Substitutions in an antibody Fv against ribosomal protein L14

The surface covered by the binder was a patch of strands and adjoining loops on ribosomal protein L14 from Chattonellaceae. Every structure and every effect on binding described here was computed, not measured.

Target: MIQAQTLVNIADNSGSKLGRCIRVGQGYQNRWSSCGELILISVQKLRKKRKFKPKVQKGEVVRGVVLRTKAKFRRKNSNFVQFHENAIALVNAQLRPLGTRVLGPVTRELRNTKFMKVASLSGGFV

Starting Fv: VH: QVQLQQSGPELVKPGASVKMSCKASGYTFKYYDIGWVKQRTGQGLEWIGEILPYNNQTYYNEKFKDKATLTADKSSNTAYMQLSSLTSEDSAVYFCARQNLLDPSSKPYWGQGTTVTVSS VL: DIELTQSPASLSASVGETVTITCRASGNINGYLAWYQQKQGKSPQLLVYKASNLADGVPSRFSGSGSGTQYSLKINSLQPEDFGSYYCQHQYFSFPRTFGGGTKLEIK

Modelled complex:
Amino acid sequence: MIQAQTLVNIADNSGSKLGRCIRVGQGYQNRWSSCGELILISVQKLRKKRKFKPKVQKGEVVRGVVLRTKAKFRRKNSNFVQFHENAIALVNAQLRPLGTRVLGPVTRELRNTKFMKVASLSGGFV
Amino acid sequence: QVQLQQSGPELVKPGASVKMSCKASGYTFKYYDIGWVKQRTGQGLEWIGEILPYNNQTYYNEKFKDKATLTADKSSNTAYMQLSSLTSEDSAVYFCARQNLLDPSSKPYWGQGTTVTVSS
Amino acid sequence: DIELTQSPASLSASVGETVTITCRASGNINGYLAWYQQKQGKSPQLLVYKASNLADGVPSRFSGSGSGTQYSLKINSLQPEDFGSYYCQHQYFSFPRTFGGGTKLEIK
């Protein structure tokens, strides 16, 4: 699960590497975020090897879509999905991806959300 | 409980500046943006801008970017708005509201309003 | 920028009547539209979020509808406490977060 202060990998080609979660979920009662949810992050590190100018600067607060979590995620078929990392993709104010690619797999659940565009940039579904 | 307490009424002269405050309590101040709204007597609501206190990142309505300056002080849990070069058009009630960048359709929490009167 | 055109600007109605207020957006806001009620001297109060969802504590005589660029607020069987001003606001993730021009609902 991702919560405030959690460090997250930025798994897109937007030019950012690492972010710190500021807020999770909708409203003040949500304390955790899972795959397919929107979070606020502060950019902590930029990638050193970049083909293009980074889309955001260090210290900037931006929205991200949760792609993968270290926490177990239970599906309706009683299977579990668990990743070795907490990863997000950055999105703009229109919820469009800032990058042109999403690195690594995303969950199938992401396809049926407002983040289908982000999911379509991934290398695969699990 | 989320509460926003705004500063008291201001009576000011044309050409001057005024700075009003919005003190927050009941939540972690730096993680939620504070929006500002103008309402002239008998008129509608105008969105001025908002600020995220975490890093003072601001978003302005282009109409107000040369009129209003938004700041926040994390140590006092207080957001500020300064209005410059005041005219009679700036006489209004100004509201602050806690907003939610993650879900802009979620419930905002409003302050009680600050009345600014520019004397003619 | 998304502009909201709210109509009518004022409306007179009697207790027990049904009224409808409309809000047209200059671009698709995908249902991210809120309706506010404002009593004189008070801060705005949320009635409807995401076009059709009633906020907590709002009576069921209020209903919101619409999609894309066209939205409406319907008030069935008006009560004395429903008179006041009504505003739409888009909260699609873009700025500025514009309001409609407002509708003043008065007792006939």

Residues were numbered sequentially along each chain, with binder residues marked VH or VL. Each mutant was made from and compared with the reference, the best design up to that point. The first reference was the starting Fv, which the model could not place reliably on the target.

Mutant 1. Aspartate went in place of VH Tyr59, a CDR-H2 residue with no assignable contacts. Predicted affinity fell. The pose remained uncertain, so no structural reason could be given.

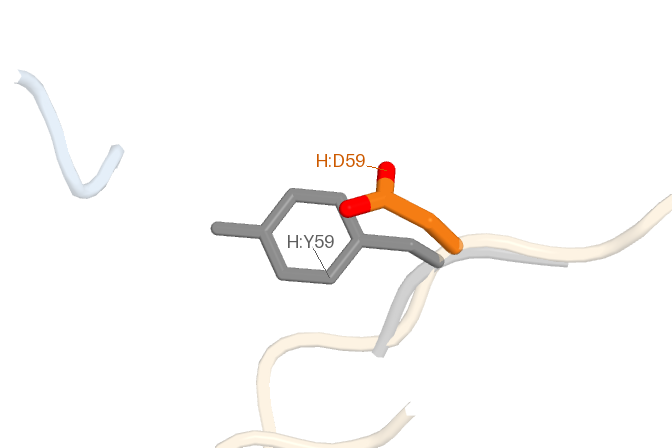
Aspartate in place of VH Tyr59, with the old side chain gray and the new one orange; target residues, blue in these close-ups, are too distant to appear. Throughout, dashed lines are the polar contacts of just the one model drawn; the discussion ignores those that don't recur across predictions.

Mutant 2. Serine in place of VH Asn100 (CDR-H3) was paired with histidine in place of VL Ser94 (CDR-L3), neither position having known contacts. The mutant was less likely to bind, by the model. It still lacked a settled pose, and the two effects could not be separated.

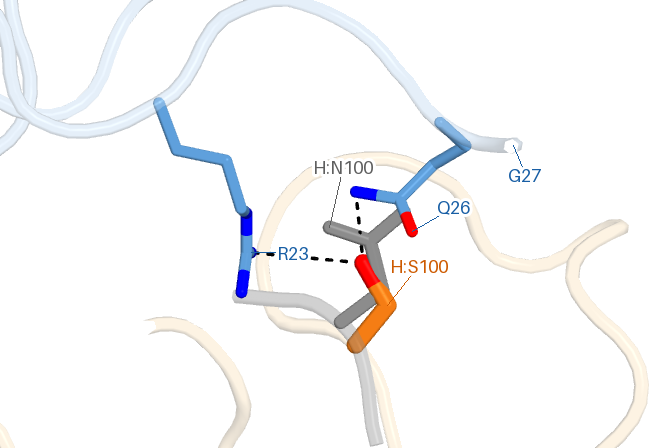
Serine in place of VH Asn100, with target Arg23, Gln26 and Gly27.

Mutant 3. Phenylalanine was put in place of VH Leu102 in CDR-H3, whose partners were likewise undefined. Predicted affinity dropped. A larger, rigid ring may have fitted less well, though no dependable pose was available to show it.

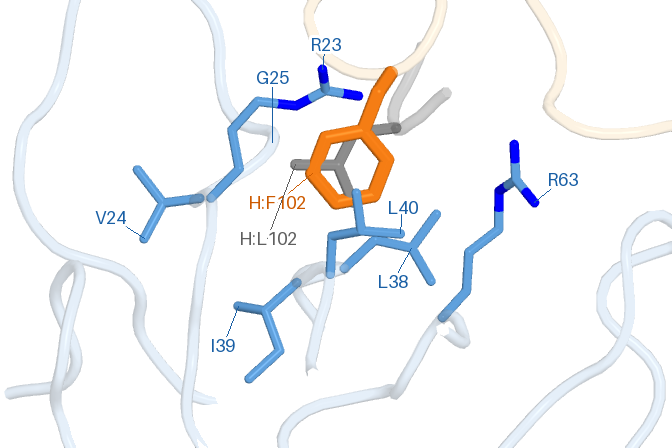
Phenylalanine in place of VH Leu102, with target residues including Arg23, Leu38 and Leu40.

Mutant 4. This mutant carried aspartate in place of VH Tyr31 (CDR-H1) and glutamate in place of VH Asp103 (CDR-H3), again with no earlier contacts to go on. Predicted affinity rose sharply, and it became the reference. A defined pose emerged: VH Asp31 lay against target Ile22 and Arg23, with a backbone hydrogen bond to the arginine, while VH Glu103 grazed target Gly25, Gln26 and Asn30. Added negative charge plausibly suited this basic target, but neither substitution was tested alone.

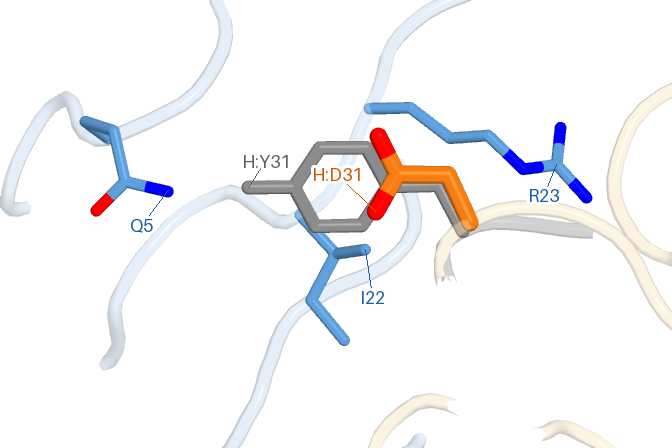
Aspartate in place of VH Tyr31, with target Gln5, Ile22 and Arg23.

Mutant 5. Tryptophan in place of VH Leu101 (CDR-H3) came with proline in place of VL Phe93 (CDR-L3). The leucine had rested on target Leu40 and the phenylalanine on target Leu38, Arg63, Ala93 and Leu95; each had a backbone hydrogen bond to Arg63. By the model, the mutant was far less likely to bind. Its placement became unreliable. Tryptophan may have crowded the site, while proline removed an aromatic ring and restricted the backbone; either could have been responsible.

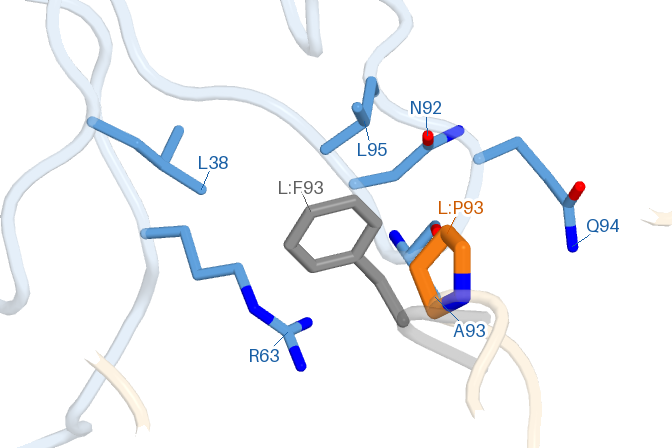
Proline in place of VL Phe93, overlaid on the reference pose, with target residues including Leu38, Arg63 and Leu95.

Mutant 6. Tryptophan in place of VH Leu101, the residue against target Leu40 and Arg63, was now combined with glutamine in place of VL Phe95, a CDR-L3 residue without lasting target contact. Predicted affinity fell steeply. No trustworthy pose remained, and the tryptophan's share of the loss was again unknown.

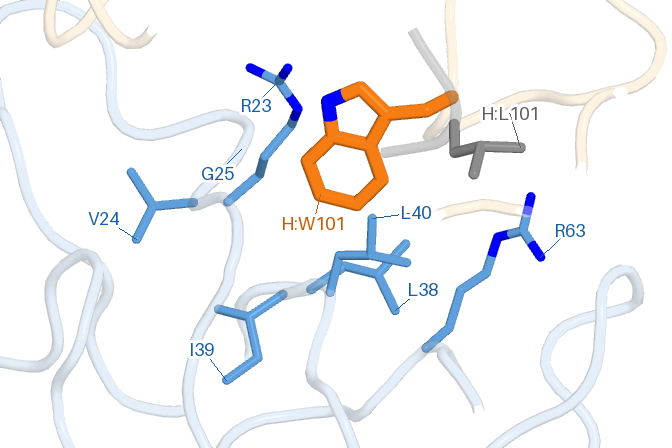
Tryptophan in place of VH Leu101, with target residues including Leu38, Leu40 and Arg63.

Mutant 7. Glutamine went in place of VH Asn55 (CDR-H2), which had hydrogen-bonded to the backbone of target Gly59, and valine in place of VH Glu103, which had brushed target Gly25, Gln26 and Asn30. Binding became much less likely, by the model. The pose was no longer defined. The longer amide may have missed its backbone partner, or the lost negative charge may have mattered.

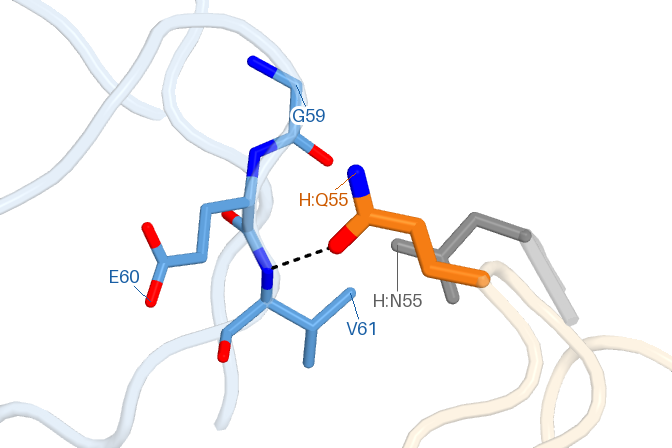
Glutamine in place of VH Asn55, with target Gly59, Glu60 and Val61.

Mutant 8. Glutamine in place of VL Phe95, which had no stable partner on the target, was tried alone. Predicted affinity fell a long way. The model could no longer position the Fv, a result that the contacts did not explain. This substitution could thus have accounted for the loss in mutant 6 without any harm from tryptophan.

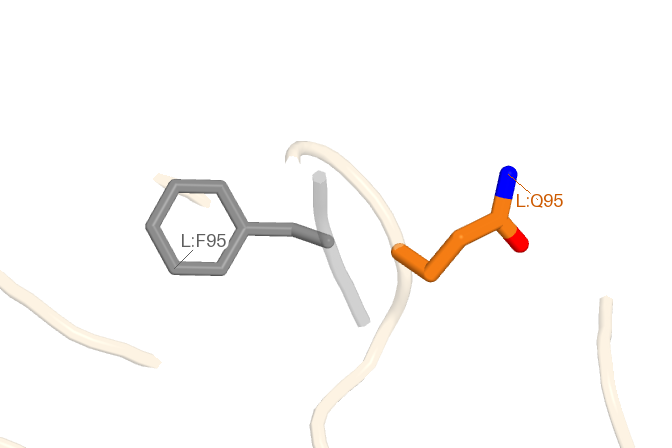
Glutamine in place of VL Phe95, with no target residue near enough to draw.

Mutant 9. CDR-H2 received leucine in place of VH Tyr54 and phenylalanine in place of VH Tyr59. The first tyrosine had covered target Ile22, Ser42 and Val61; the second had only skimmed Val61. The mutant was much less likely to bind, by the model. Its pose was unresolved. Loss of the broad ring at VH 54 was a plausible cause, though not an isolated one.

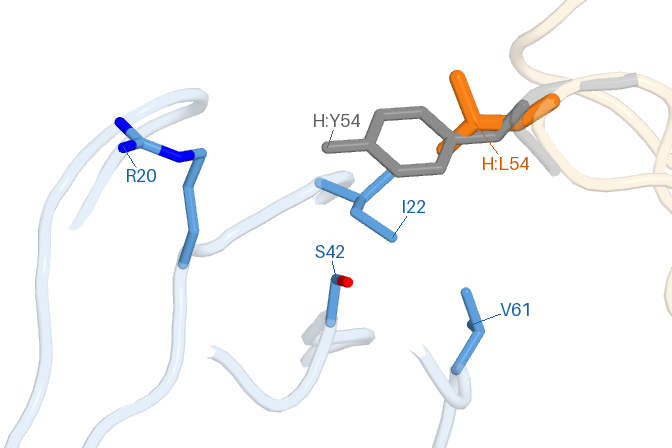
Leucine in place of VH Tyr54, with target Arg20, Ile22, Ser42 and Val61.

Mutant 10. Threonine in place of VH Tyr54, the ring over target Ile22, Ser42 and Val61, accompanied leucine in place of VH Asn100, which had hydrogen-bonded to target Arg23. A large fall in predicted affinity followed. No reliable contacts could be read. Threonine offered less packing surface and the leucine side chain could accept no hydrogen bond, so both may have contributed.

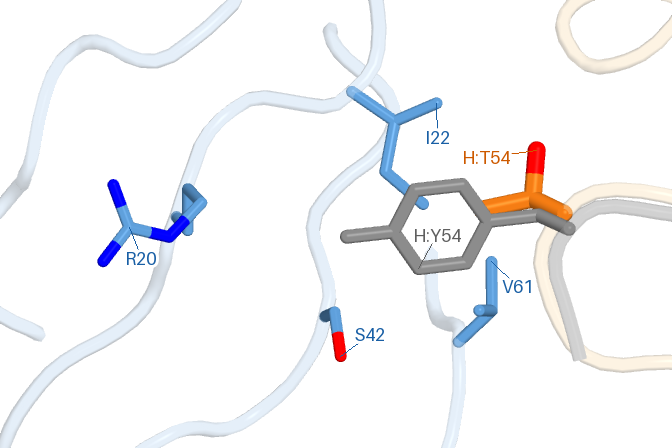
Threonine in place of VH Tyr54, overlaid on the reference pose, with target Arg20, Ile22, Ser42 and Val61.

Mutant 11. Aspartate was put in place of VH Asn100, the hydrogen-bond partner of target Arg23. Predicted affinity rose, and this mutant became the reference. The hydrogen bond had become a salt bridge. Aspartate has nearly the shape of asparagine, so it probably added charge attraction without disturbing the fit.

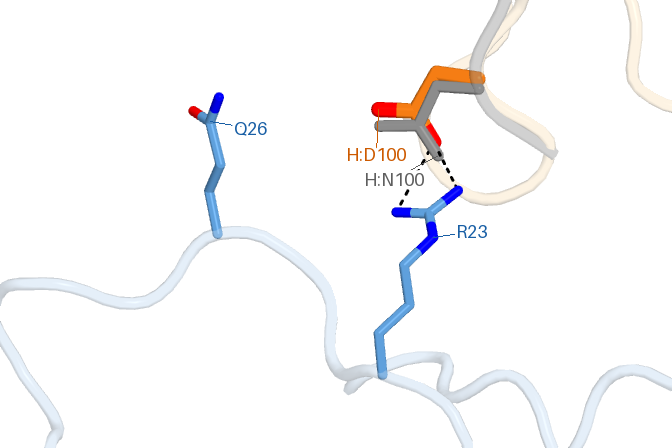
Aspartate in place of VH Asn100, with target Arg23 and Gln26.

Mutant 12. Glycine in place of VH Gln99 (CDR-H3) was combined with glutamine in place of VL Phe95; neither old residue had held a steady contact with the target. The mutant was more likely to bind, by the model, and both substitutions passed into the reference. The new residues made no persistent contacts either, leaving the gain unexplained. VL Gln95 had been costly in mutant 8, so its effect apparently depended on context, which now included VH Gly99 and Asp100.

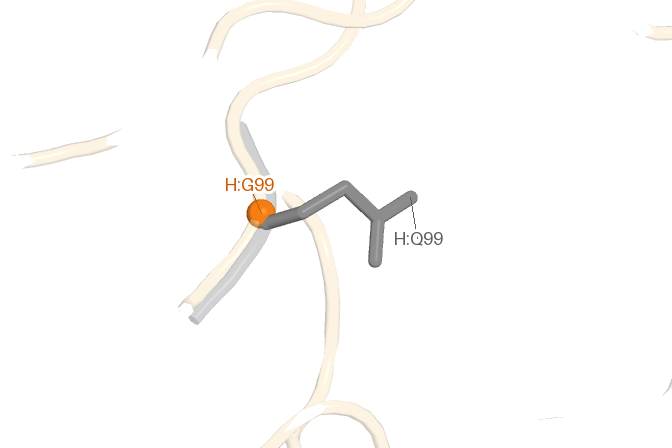
Glycine in place of VH Gln99, with no target residue within drawing range.

Mutant 13. Tyrosine went in place of VH Leu102, which had nestled among target Arg23, Val24, Gly25, Leu38, Ile39 and Leu40. Predicted affinity dropped sharply. The Fv lost its defined placement. Together with the phenylalanine of mutant 3, this suggested that the largely nonpolar site suited a branched aliphatic side chain better than an aromatic ring.

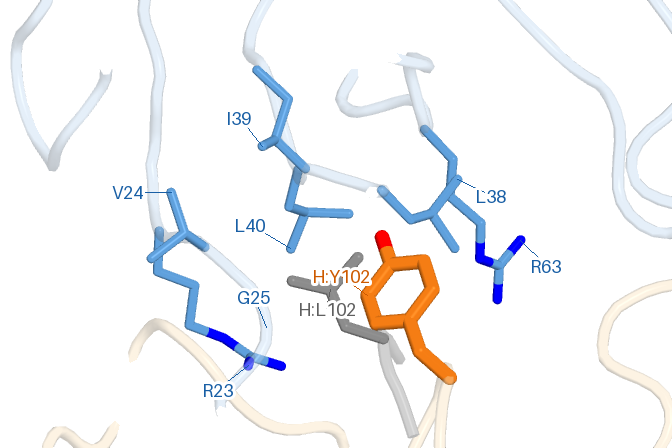
Tyrosine in place of VH Leu102, overlaid on the reference pose, with target residues including Arg23, Leu38 and Leu40.

Mutant 14. Arginine was tried in place of VH Leu101, which had lain on target Leu40 with a backbone hydrogen bond to target Arg63. By the model, binding became less likely. The arginine still rested on Leu40, but the hydrogen bond disappeared, as did the packing of VL Phe93 against Arg63. A long, positively charged side chain may have repelled or displaced the target arginine.

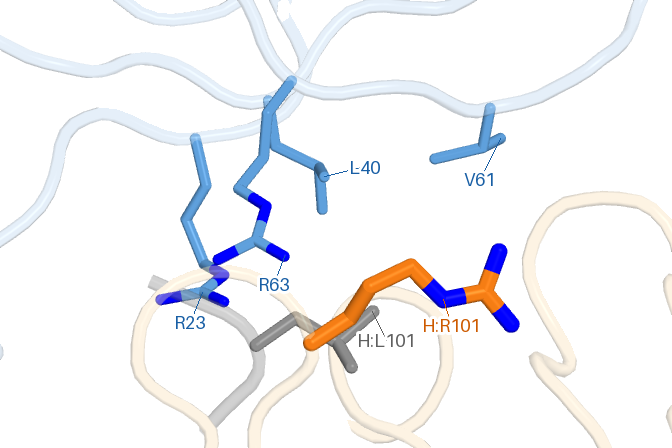
Arginine in place of VH Leu101, with target Arg23, Leu40, Val61 and Arg63.

Mutant 15. Phenylalanine in place of VH Tyr54, which had covered target Ile22, Ser42 and Val61, was paired with valine in place of VL Tyr92 (CDR-L3), which had leaned on target Gln94. Predicted affinity fell. The phenylalanine kept the same partners, whereas the valine scarcely reached Gln94. That thinner contact may have explained the decline, although the missing hydroxyl at VH 54 could not be excluded.

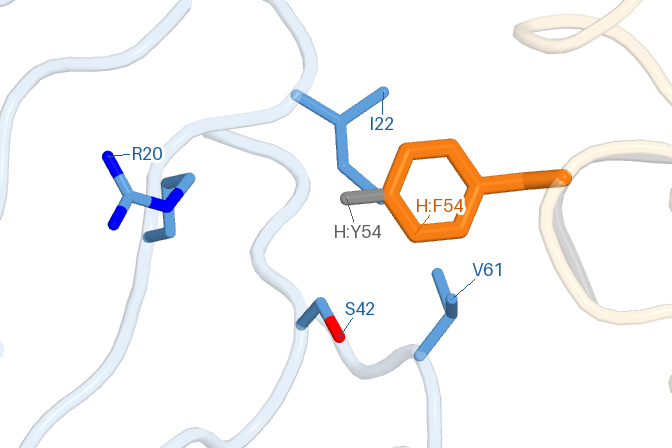
Phenylalanine in place of VH Tyr54, with target Arg20, Ile22, Ser42 and Val61.

The best design overall was mutant 12, carrying VH Asp31, Gly99, Asp100 and Glu103 and VL Gln95. It was far more likely to bind than the starting Fv, by the model, and its interface was predicted with moderate confidence.

Final Fv: VH: QVQLQQSGPELVKPGASVKMSCKASGYTFKDYDIGWVKQRTGQGLEWIGEILPYNNQTYYNEKFKDKATLTADKSSNTAYMQLSSLTSEDSAVYFCARGDLLEPSSKPYWGQGTTVTVSS VL: DIELTQSPASLSASVGETVTITCRASGNINGYLAWYQQKQGKSPQLLVYKASNLADGVPSRFSGSGSGTQYSLKINSLQPEDFGSYYCQHQYFSQPRTFGGGTKLEIK

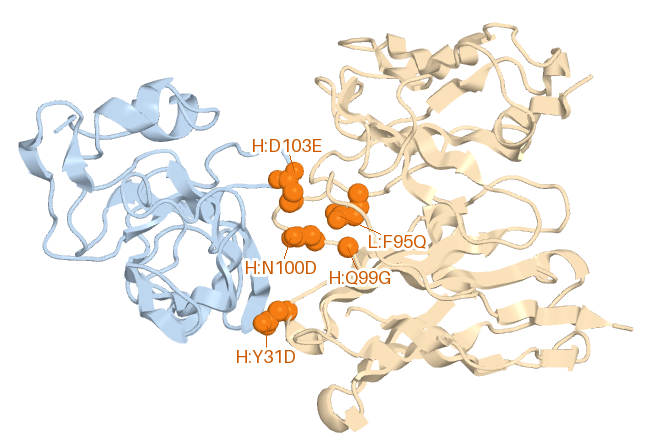
The final complex, with the target pale blue, the binder pale orange and side chains that differ from the start as orange spheres.

The predictions favored acidic partners around target Arg23. The clearest case was the salt bridge from VH Asp100, with VH Asp31 and Tyr32 also lying against that arginine. Beside it, they favored leucine at VH 101 and 102 over the nonpolar surface around target Leu38 and Leu40. The best design also kept aromatic rings at VH Tyr54 (on target Ile22, Ser42 and Val61), VL Phe93 (on target Leu38, Arg63, Ala93 and Leu95) and VL Tyr92 (on target Gln94), although these were only ever changed in pairs with other positions. VH Leu52 added packing on target Val61, and the amides of VH Asn55 and Gln57 bonded to the backbone of target Gly59 and Val61.

The predictions disfavored aromatic rings at VH 102, the loss of a polar partner for target Arg23, and added positive charge near target Arg63, which already had VL Arg97 close by. They also cautioned against treating positions away from the target, such as VL 95, as free to change, since the same substitution appeared in both losing and winning designs.